Designing a nanobody against a bacterial acyl carrier protein

A glutamine near the end of a helix sits in the middle of this binding site, flanked by glutamates and hydrophobic side chains. It belongs to the target, an acyl carrier protein from a Planctomycetota bacterium. Every structure and every effect on binding described here is predicted by computation, not measured.

Target sequence: MGIPTINQRVTAAIAEEFELDSAQITPDARLIEDLGLDSLDSVDLIAALEREFKVKCPEAEARNLRTVGEIFEFVAQLQPA

Starting nanobody: QVQLVESGGGLVQAGGSLRLSCAASGNLSYVPNMGWYRQTPGSQRELVATIRVLLRRFAGNTNYVDSVKGRFTISGDNAKNTVYLQMSSLKPEDTAVYYCNLNRINPDTDESYNYWGQGTQVTVSS

Here is the predicted structure of the unmutated complex.
């Protein structure tokens, strides 16, 4: 087993936080329409990501996330160089 | 792939100003930053300035090498996917080829790649 990628860690964090099947968590999945997450769940999502990656998520940009693919891109961009 | 096209270089007298532009096109996903580097003959490229990118928008977080702080300003235009370097109070030691840089992360490996423009010459005469 290799070291999990950022996207694999994001998938696991979302699945664990919201008790979702990892198979639902695809790049095209829409947070509200496909995964059933409401606007209050965005707070829990951000907290779960901050805990997993030990980063501070800029709240203004995080509010605009609509798909899992956008979360993948967002988290990857927050990693230290 | 990603293409970077620089423009705005030229010859300028010491104390003068110049604005470089770098237009980015292609696959701009997973880009955490863009920036400017410069190189003189016989030396490695050195960082000049960077600007943070988040979700394909310039985020405003910037960083500069000490020798240009207060004289150079990096900025971006989201609508044009273009980054600028405004250079003021230019000195002969700023003479170099200036390169636009874009860092992109491969989501399959988490490794980053650097893309470079062709370079634009800036020459500052005394």
């Amino acid at each position: 087993m290799g070291i999990p990628t950022i996207n694999q860690r994001v998938t696991a964090a979302i699945a664990e936080e919201f008790e979702l099947d990892s198979a639902q968590i695809t790049p095209d999945a829409r947070l509200i329409e496909d995964l059933g997450l409401d606007s209050l769940d965005s707070v829990d999502l951000i907290a779960a990501l901050e805990r997993e990656f030990k980063v501070k998520c800029p709240e203004a940009e995080a509010r605009n996330l609509r798909t899992v693919g956008e979360i993948f891109e967002f988290v990857a961009q927050l990693q230290p160089a | 792939q990603v293409q970077l096209v620089e423009s705005g270089g030229g010859l300028v007298q010491a104390g003068g100003s110049l604005r470089l532009s770098c237009a980015a096109s292609g696959n701009l996903s997973y880009v955490p930053n863009m920036g400017w580097y410069r190189q003189t003959p016989g030396s490695q490229r050195e960082l000049v300035a960077t600007i943070r990118v988040l979700l394909r928008r310039f985020a405003g977080n910037t960083n500069y090498v000490d020798s240009v702080k207060g004289r150079f300003t990096i900025s971006g235009d989201n609508a044009k996917n273009t980054v600028y370097l405004q250079m003021s109070s230019l000195k002969p030691e700023d003479t170099a080829v200036y390169y636009c840089n874009l860092n992109r992360i491969n989501p399959d490996t988490d490794e980053s790649y650097n893309y470079w423009g062709q370079g634009t010459q800036v020459t500052v005469s005394s």

The glutamine is Q77, and the binder approaches it with CDR1 and CDR2, while CDR3 reaches the target's T5, I6 and A76. Numbering is sequential along each chain. Mutations are always in the binder, and the residues they touch are the target's. Each round is compared with the reference, the best design so far.

1. What happens with L to F at position 54 in CDR2 and I to Y at position 105 in CDR3? L54 lies against P58, E61, F74 and Q77, and I105 against A76. The modelled interaction gets much weaker. F54 keeps the leucine's partners and adds L78, but Y105 finds no lasting contact, and the binder's Y30 loses the target's F72. The tyrosine may fit poorly beside A76, though neither mutation is tested alone.

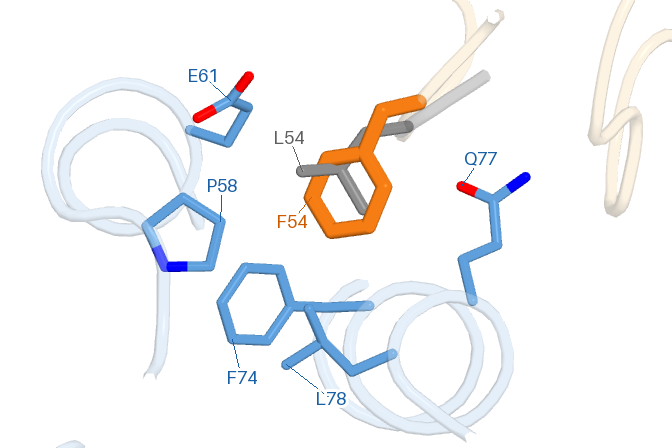
L to F at position 54 beside P58, E61, F74, Q77 and L78, with the old side chain gray, the new one orange and target residues blue. Throughout, dashed lines are the polar contacts of just the one model drawn; the text follows the consensus of the predictions, so the two can differ.

2. How do V to Y at position 31 in CDR1 and R to F at position 52 in CDR2 fare? V31 hydrogen-bonds to Q77 through its backbone, and R52 only grazes Q77 and L78. The pair is predicted to destabilize the complex greatly. Y31 keeps the bond and F52 meets E61, F74, Q77 and L78, but the binder shifts, and its Y30 leaves F72 and A76. The new packing may come at the expense of the old.

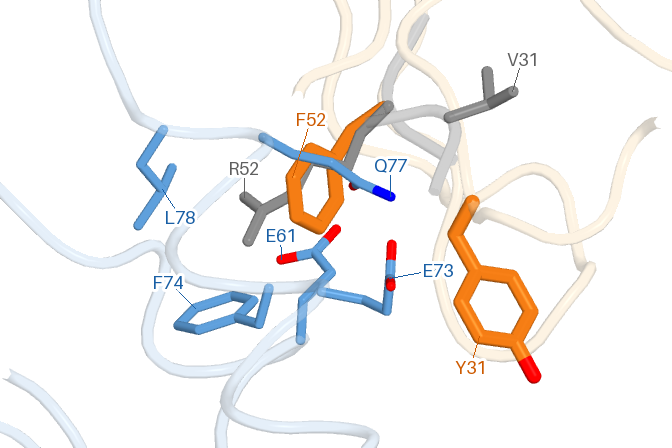
V to Y at position 31 and R to F at position 52 near E61, F74 and Q77, with the old binder laid onto the new pose.

3. What about R to G at position 56 in CDR2, with R to K at position 104 in CDR3? R56 forms a salt bridge with E73, while R104 has no regular partner. The modelled interaction gets stronger, and this design becomes the reference. K104 stays off the target, and G56 bonds to E73 through its backbone. The binder's R52 gains a salt bridge with E61, and its L55 gains E70 and E73 while losing F74 and a bond to Q77. Its L54 also leaves Q77. Glycine's flexibility may let CDR2 resettle, although the lysine could contribute too.

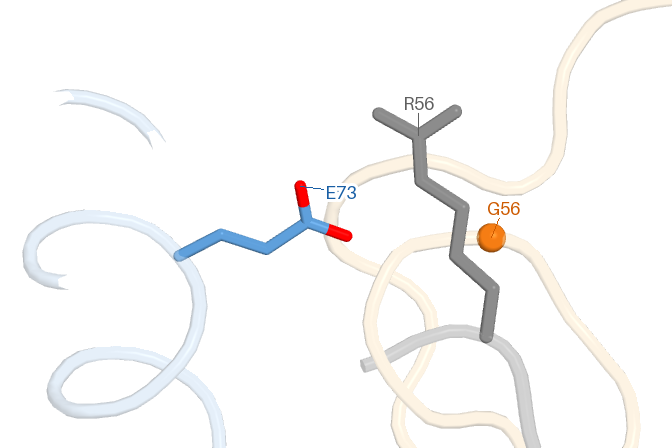
R to G at position 56 beside the target's E73.

4. What follows from V to F at position 31 and G to Y at position 56? Both old residues use their backbones, V31 to bond with Q77 and G56 with E73. A large destabilization is predicted, and the binder cannot be placed with confidence. Rings may crowd these close backbone approaches, but without a dependable pose, such explanations are tentative.

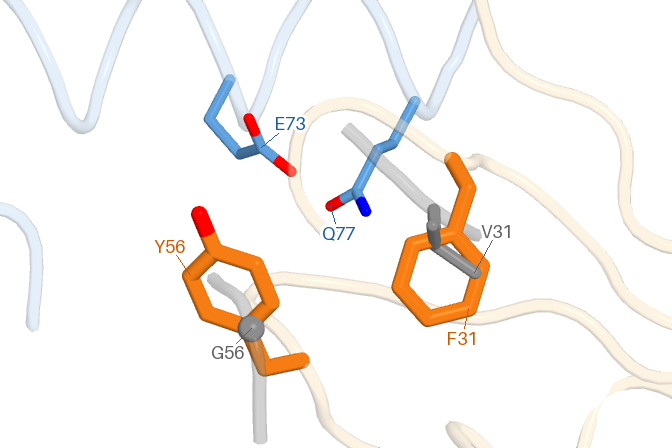
V to F at position 31 and G to Y at position 56 near E73 and Q77.

5. How does CDR1 respond to Y to D at position 30 and P to I at position 32? Y30 rests on F72, E73 and A76, with a backbone bond to E73, and P32 rests on Q77. The modelled interaction is far weaker, with no reliable pose. Aspartate gives up the ring's broad surface and would bring negative charge near E73, while isoleucine relaxes proline's hold on the loop. Either could matter.

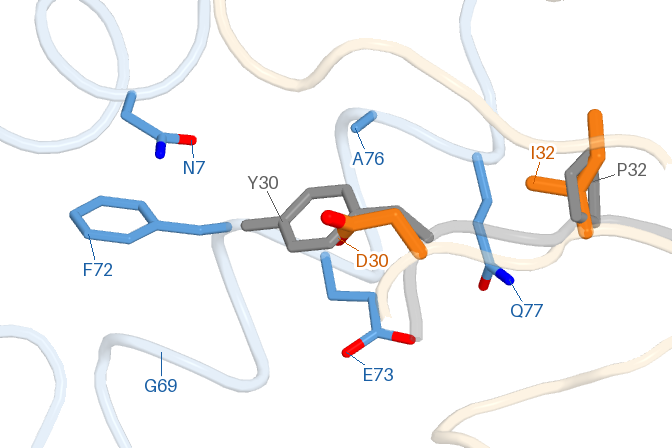
Y to D at position 30 and P to I at position 32 near F72, E73 and Q77, laid onto the earlier pose.

6. What comes of L to R at position 54 together with I to Y at position 105? In the reference, L54 touches E61 and I105 touches A76. These mutations are predicted to destabilize the complex severely, leaving its arrangement uncertain. Arginine could in principle pair with E61, but the surroundings are partly hydrophobic. Y105, shared with round 1, is also a suspect.

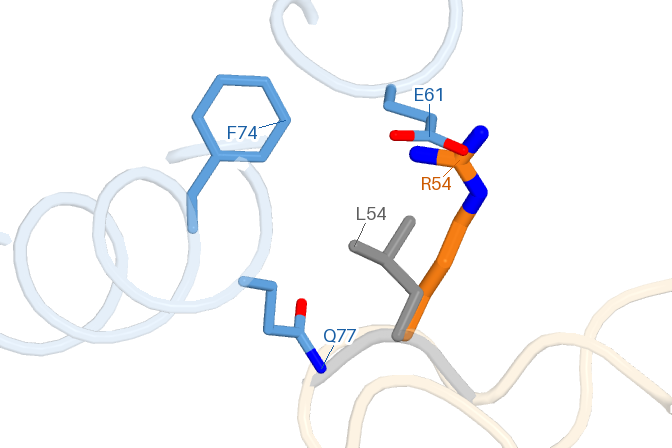
L to R at position 54 near E61, F74 and Q77, laid onto the earlier pose.

7. What is the effect of S to M at position 29 in CDR1 and D to W at position 110 in CDR3? S29 just brushes E73, whereas D110 sits against T5 and I6 and hydrogen-bonds to the I6 backbone. The modelled interaction weakens sharply, and no trustworthy pose emerges. A carboxylate is well suited to accept a bond from a backbone NH at the start of a helix, a job tryptophan's side chain cannot do.

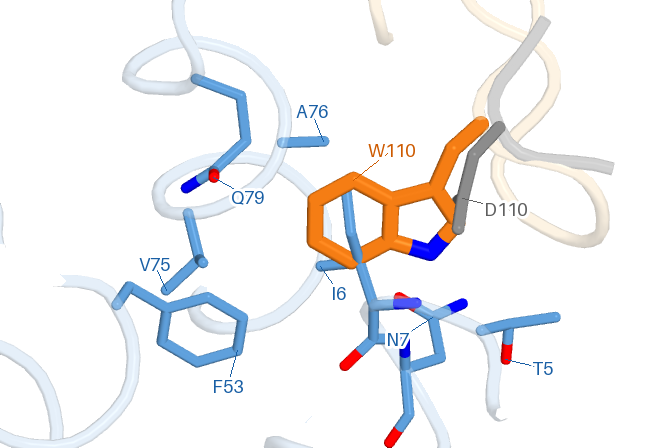
D to W at position 110 near T5, I6 and N7, laid onto the earlier pose.

8. And L to G at position 54 with D to Y at position 110? L54 contacts E61, and D110 holds T5 and I6. The complex is predicted to be much less stable, its geometry unresolved. Glycine has no side chain to pack, and tyrosine is long and uncharged where aspartate is compact and negative, so both loops may lose their grip.

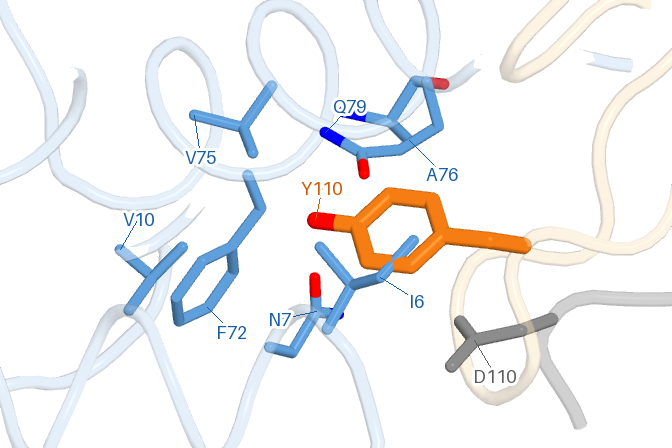
D to Y at position 110 near I6, N7 and F72, laid onto the earlier pose.

9. How do two amides do, Y to Q at position 30 and R to N at position 52? Y30 covers F72, E73 and A76, and R52 pairs with E61. The modelled interaction gets far weaker, and the binder's placement is doubtful. Glutamine lacks the flat ring, and asparagine lacks arginine's reach and charge, so two supports probably go at once.

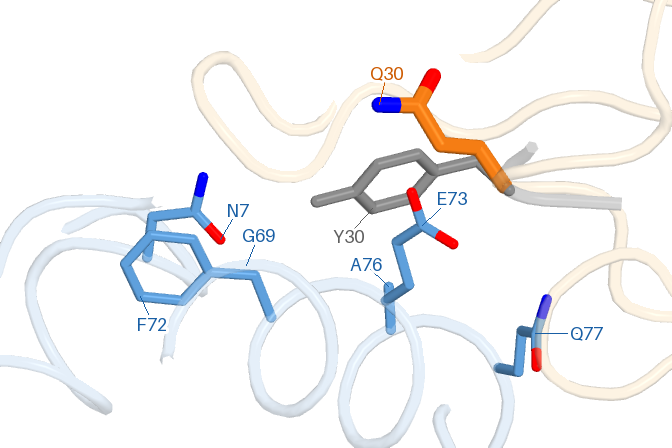
Y to Q at position 30 beside F72, E73 and A76.

10. Where do L to I at position 28 and P to R at position 32, both in CDR1, lead? L28 skims E73, and P32 lies on Q77. The pair is predicted to destabilize the complex, though less drastically than in round 9. I28 has no stable contact, while R32 touches Q77 and A81 and bonds to the backbone of Q79 and P80. The binder's R52 and L55 gain bonds to Q77, but R52 loses its salt bridge, and V53 and G56 lose backbone bonds to the target. These trades do not clearly explain the result.

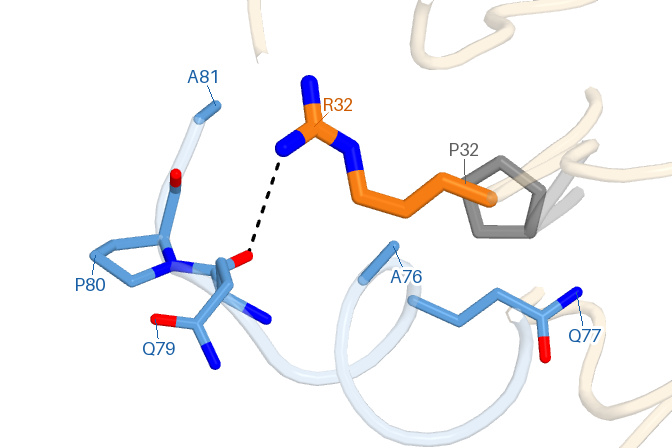
P to R at position 32 beside Q77, Q79, P80 and A81.

11. What if P to R at position 32 comes with I to R at position 105? The old residues lean on Q77 and A76, respectively. The modelled interaction is greatly weakened, with no convincing pose. Since R32 still allows a pose in round 10, suspicion falls on R105, whose charge seems ill suited to alanine's small nonpolar surface.

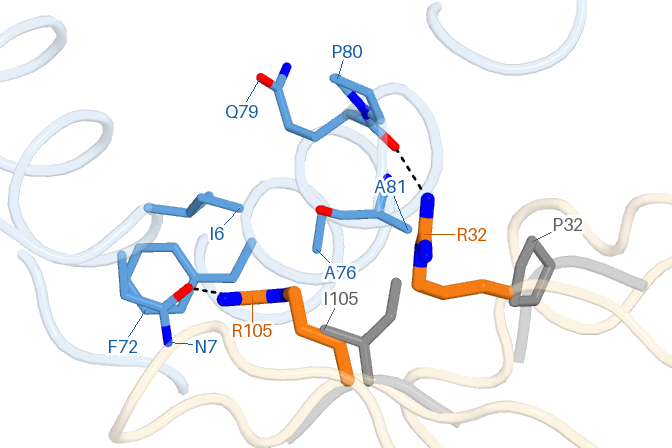
P to R at position 32 and I to R at position 105 near A76, Q79 and P80.

12. What results from Y to H at position 30 with R to N at position 52? Y30 spans F72, E73 and A76, and R52 bridges to E61. The prediction is a major destabilization and an unreliable pose. Histidine's smaller, more polar ring may cover the patch poorly, but N52, shared with round 9, could account for both outcomes.

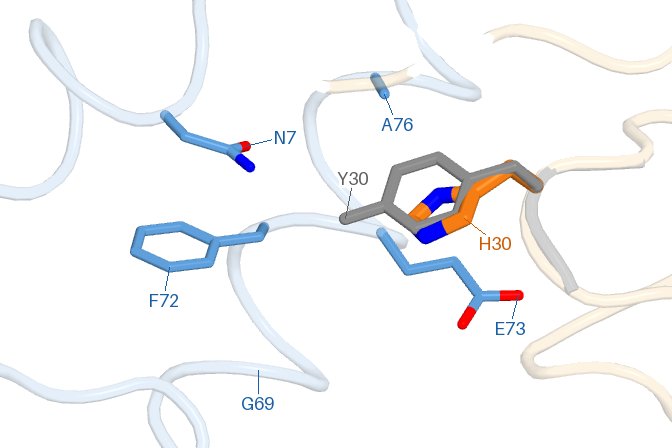
Y to H at position 30 near F72, E73 and A76, laid onto the earlier pose.

13. How does the complex take G to T at position 56 and D to K at position 110? G56 bonds to E73, and D110 to the backbone of I6. The modelled interaction becomes much weaker, and the pose cannot be trusted. Branched threonine may restrict the CDR2 backbone, while lysine reverses the charge and cannot accept aspartate's hydrogen bond.

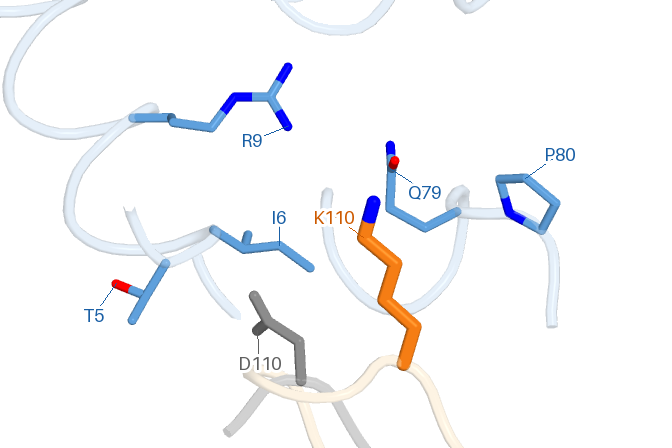
D to K at position 110 near T5, I6 and R9.

14. What do P to Q at position 32 and L to F at position 54 bring? P32 touches Q77, and L54 touches E61. Together they are predicted to stabilize the complex, and both carry forward into a new reference. Q32 lies against Q77 and bonds to the backbone of Q77 and Q79, while F54 spreads over P58, E61, F74, Q77 and L78. The binder's R52, V53, L55 and G56 trade bonds as in round 10, so that exchange alone cannot explain the gain. The amide probably suits the exposed backbone at the helix end, and the ring the largely hydrophobic patch. F54 has the same partners in round 1, which casts further suspicion on Y105 there.

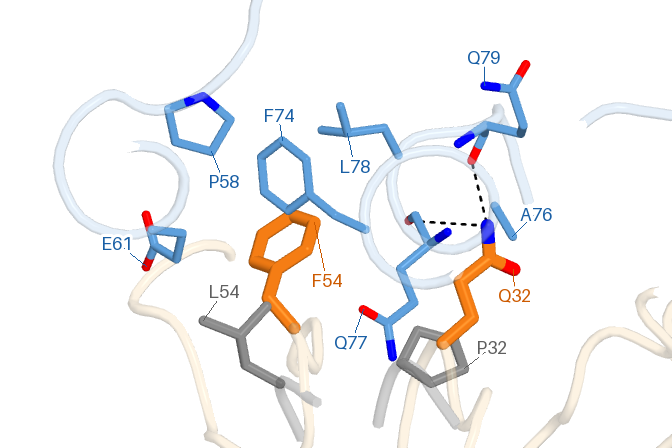
P to Q at position 32 and L to F at position 54 among P58, E61, F74, Q77, L78 and Q79.

15. What happens on making L to G at position 55 in CDR2 and D to S at position 110? L55 lies across E70, E73 and F74 and bonds to Q77 through its backbone, while D110 holds T5 and I6. The modelled interaction weakens greatly, and no pose is well supported. Glycine removes the leucine's packing, and serine, though polar, may be too short to replace aspartate.

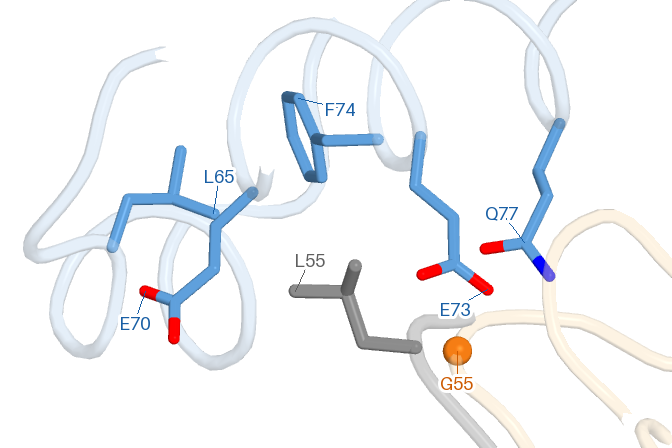
L to G at position 55 beside E70, E73, F74 and Q77.

16. What of Y to A at position 30 with D to Y at position 108 in CDR3? Y30 sits on F72, E73 and A76, whereas D108 hardly reaches T5. The pair is predicted to destabilize the complex heavily, leaving the pose in doubt. Losing the ring at position 30 is the likelier cause, given how little D108 touches.

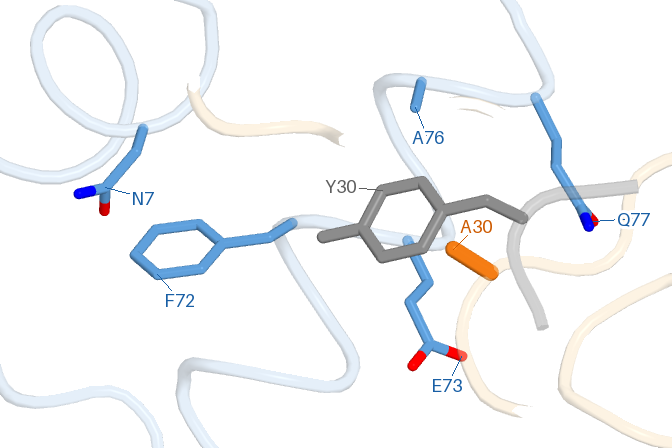
Y to A at position 30 beside F72, E73 and A76.

The best design is that of round 14, carrying Q32, F54, G56 and K104. Its modelled interaction is far stronger than the starting design's, and its interface is predicted with confidence.

Final nanobody: QVQLVESGGGLVQAGGSLRLSCAASGNLSYVQNMGWYRQTPGSQRELVATIRVFLGRFAGNTNYVDSVKGRFTISGDNAKNTVYLQMSSLKPEDTAVYYCNLNKINPDTDESYNYWGQGTQVTVSS

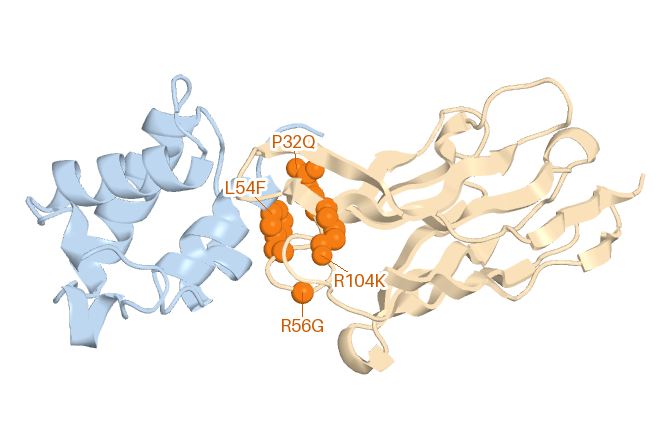
The final complex, with the target pale blue, the binder pale orange and the side chains that differ from the start as orange spheres.

The predictions favor a binder that surrounds the target's Q77 with hydrogen bonds, from the backbone at positions 31 and 55 and from the side chains of Q32 and R52. They favor hydrophobic cover on either side: Y30 over F72, E73 and A76, F54 over P58, F74 and L78, L55 along E70, E73 and F74, and I105 on A76. They also favor a short acidic side chain at 110 for the I6 backbone, and glycine at 56, where the original salt bridge appears dispensable.

They disfavor smaller residues at 30, 54 and 55, rings at 31 and 56, tyrosine or arginine at 105, and every replacement tried for R52 or D110. Because all mutations come in pairs, these preferences for single positions remain inferences.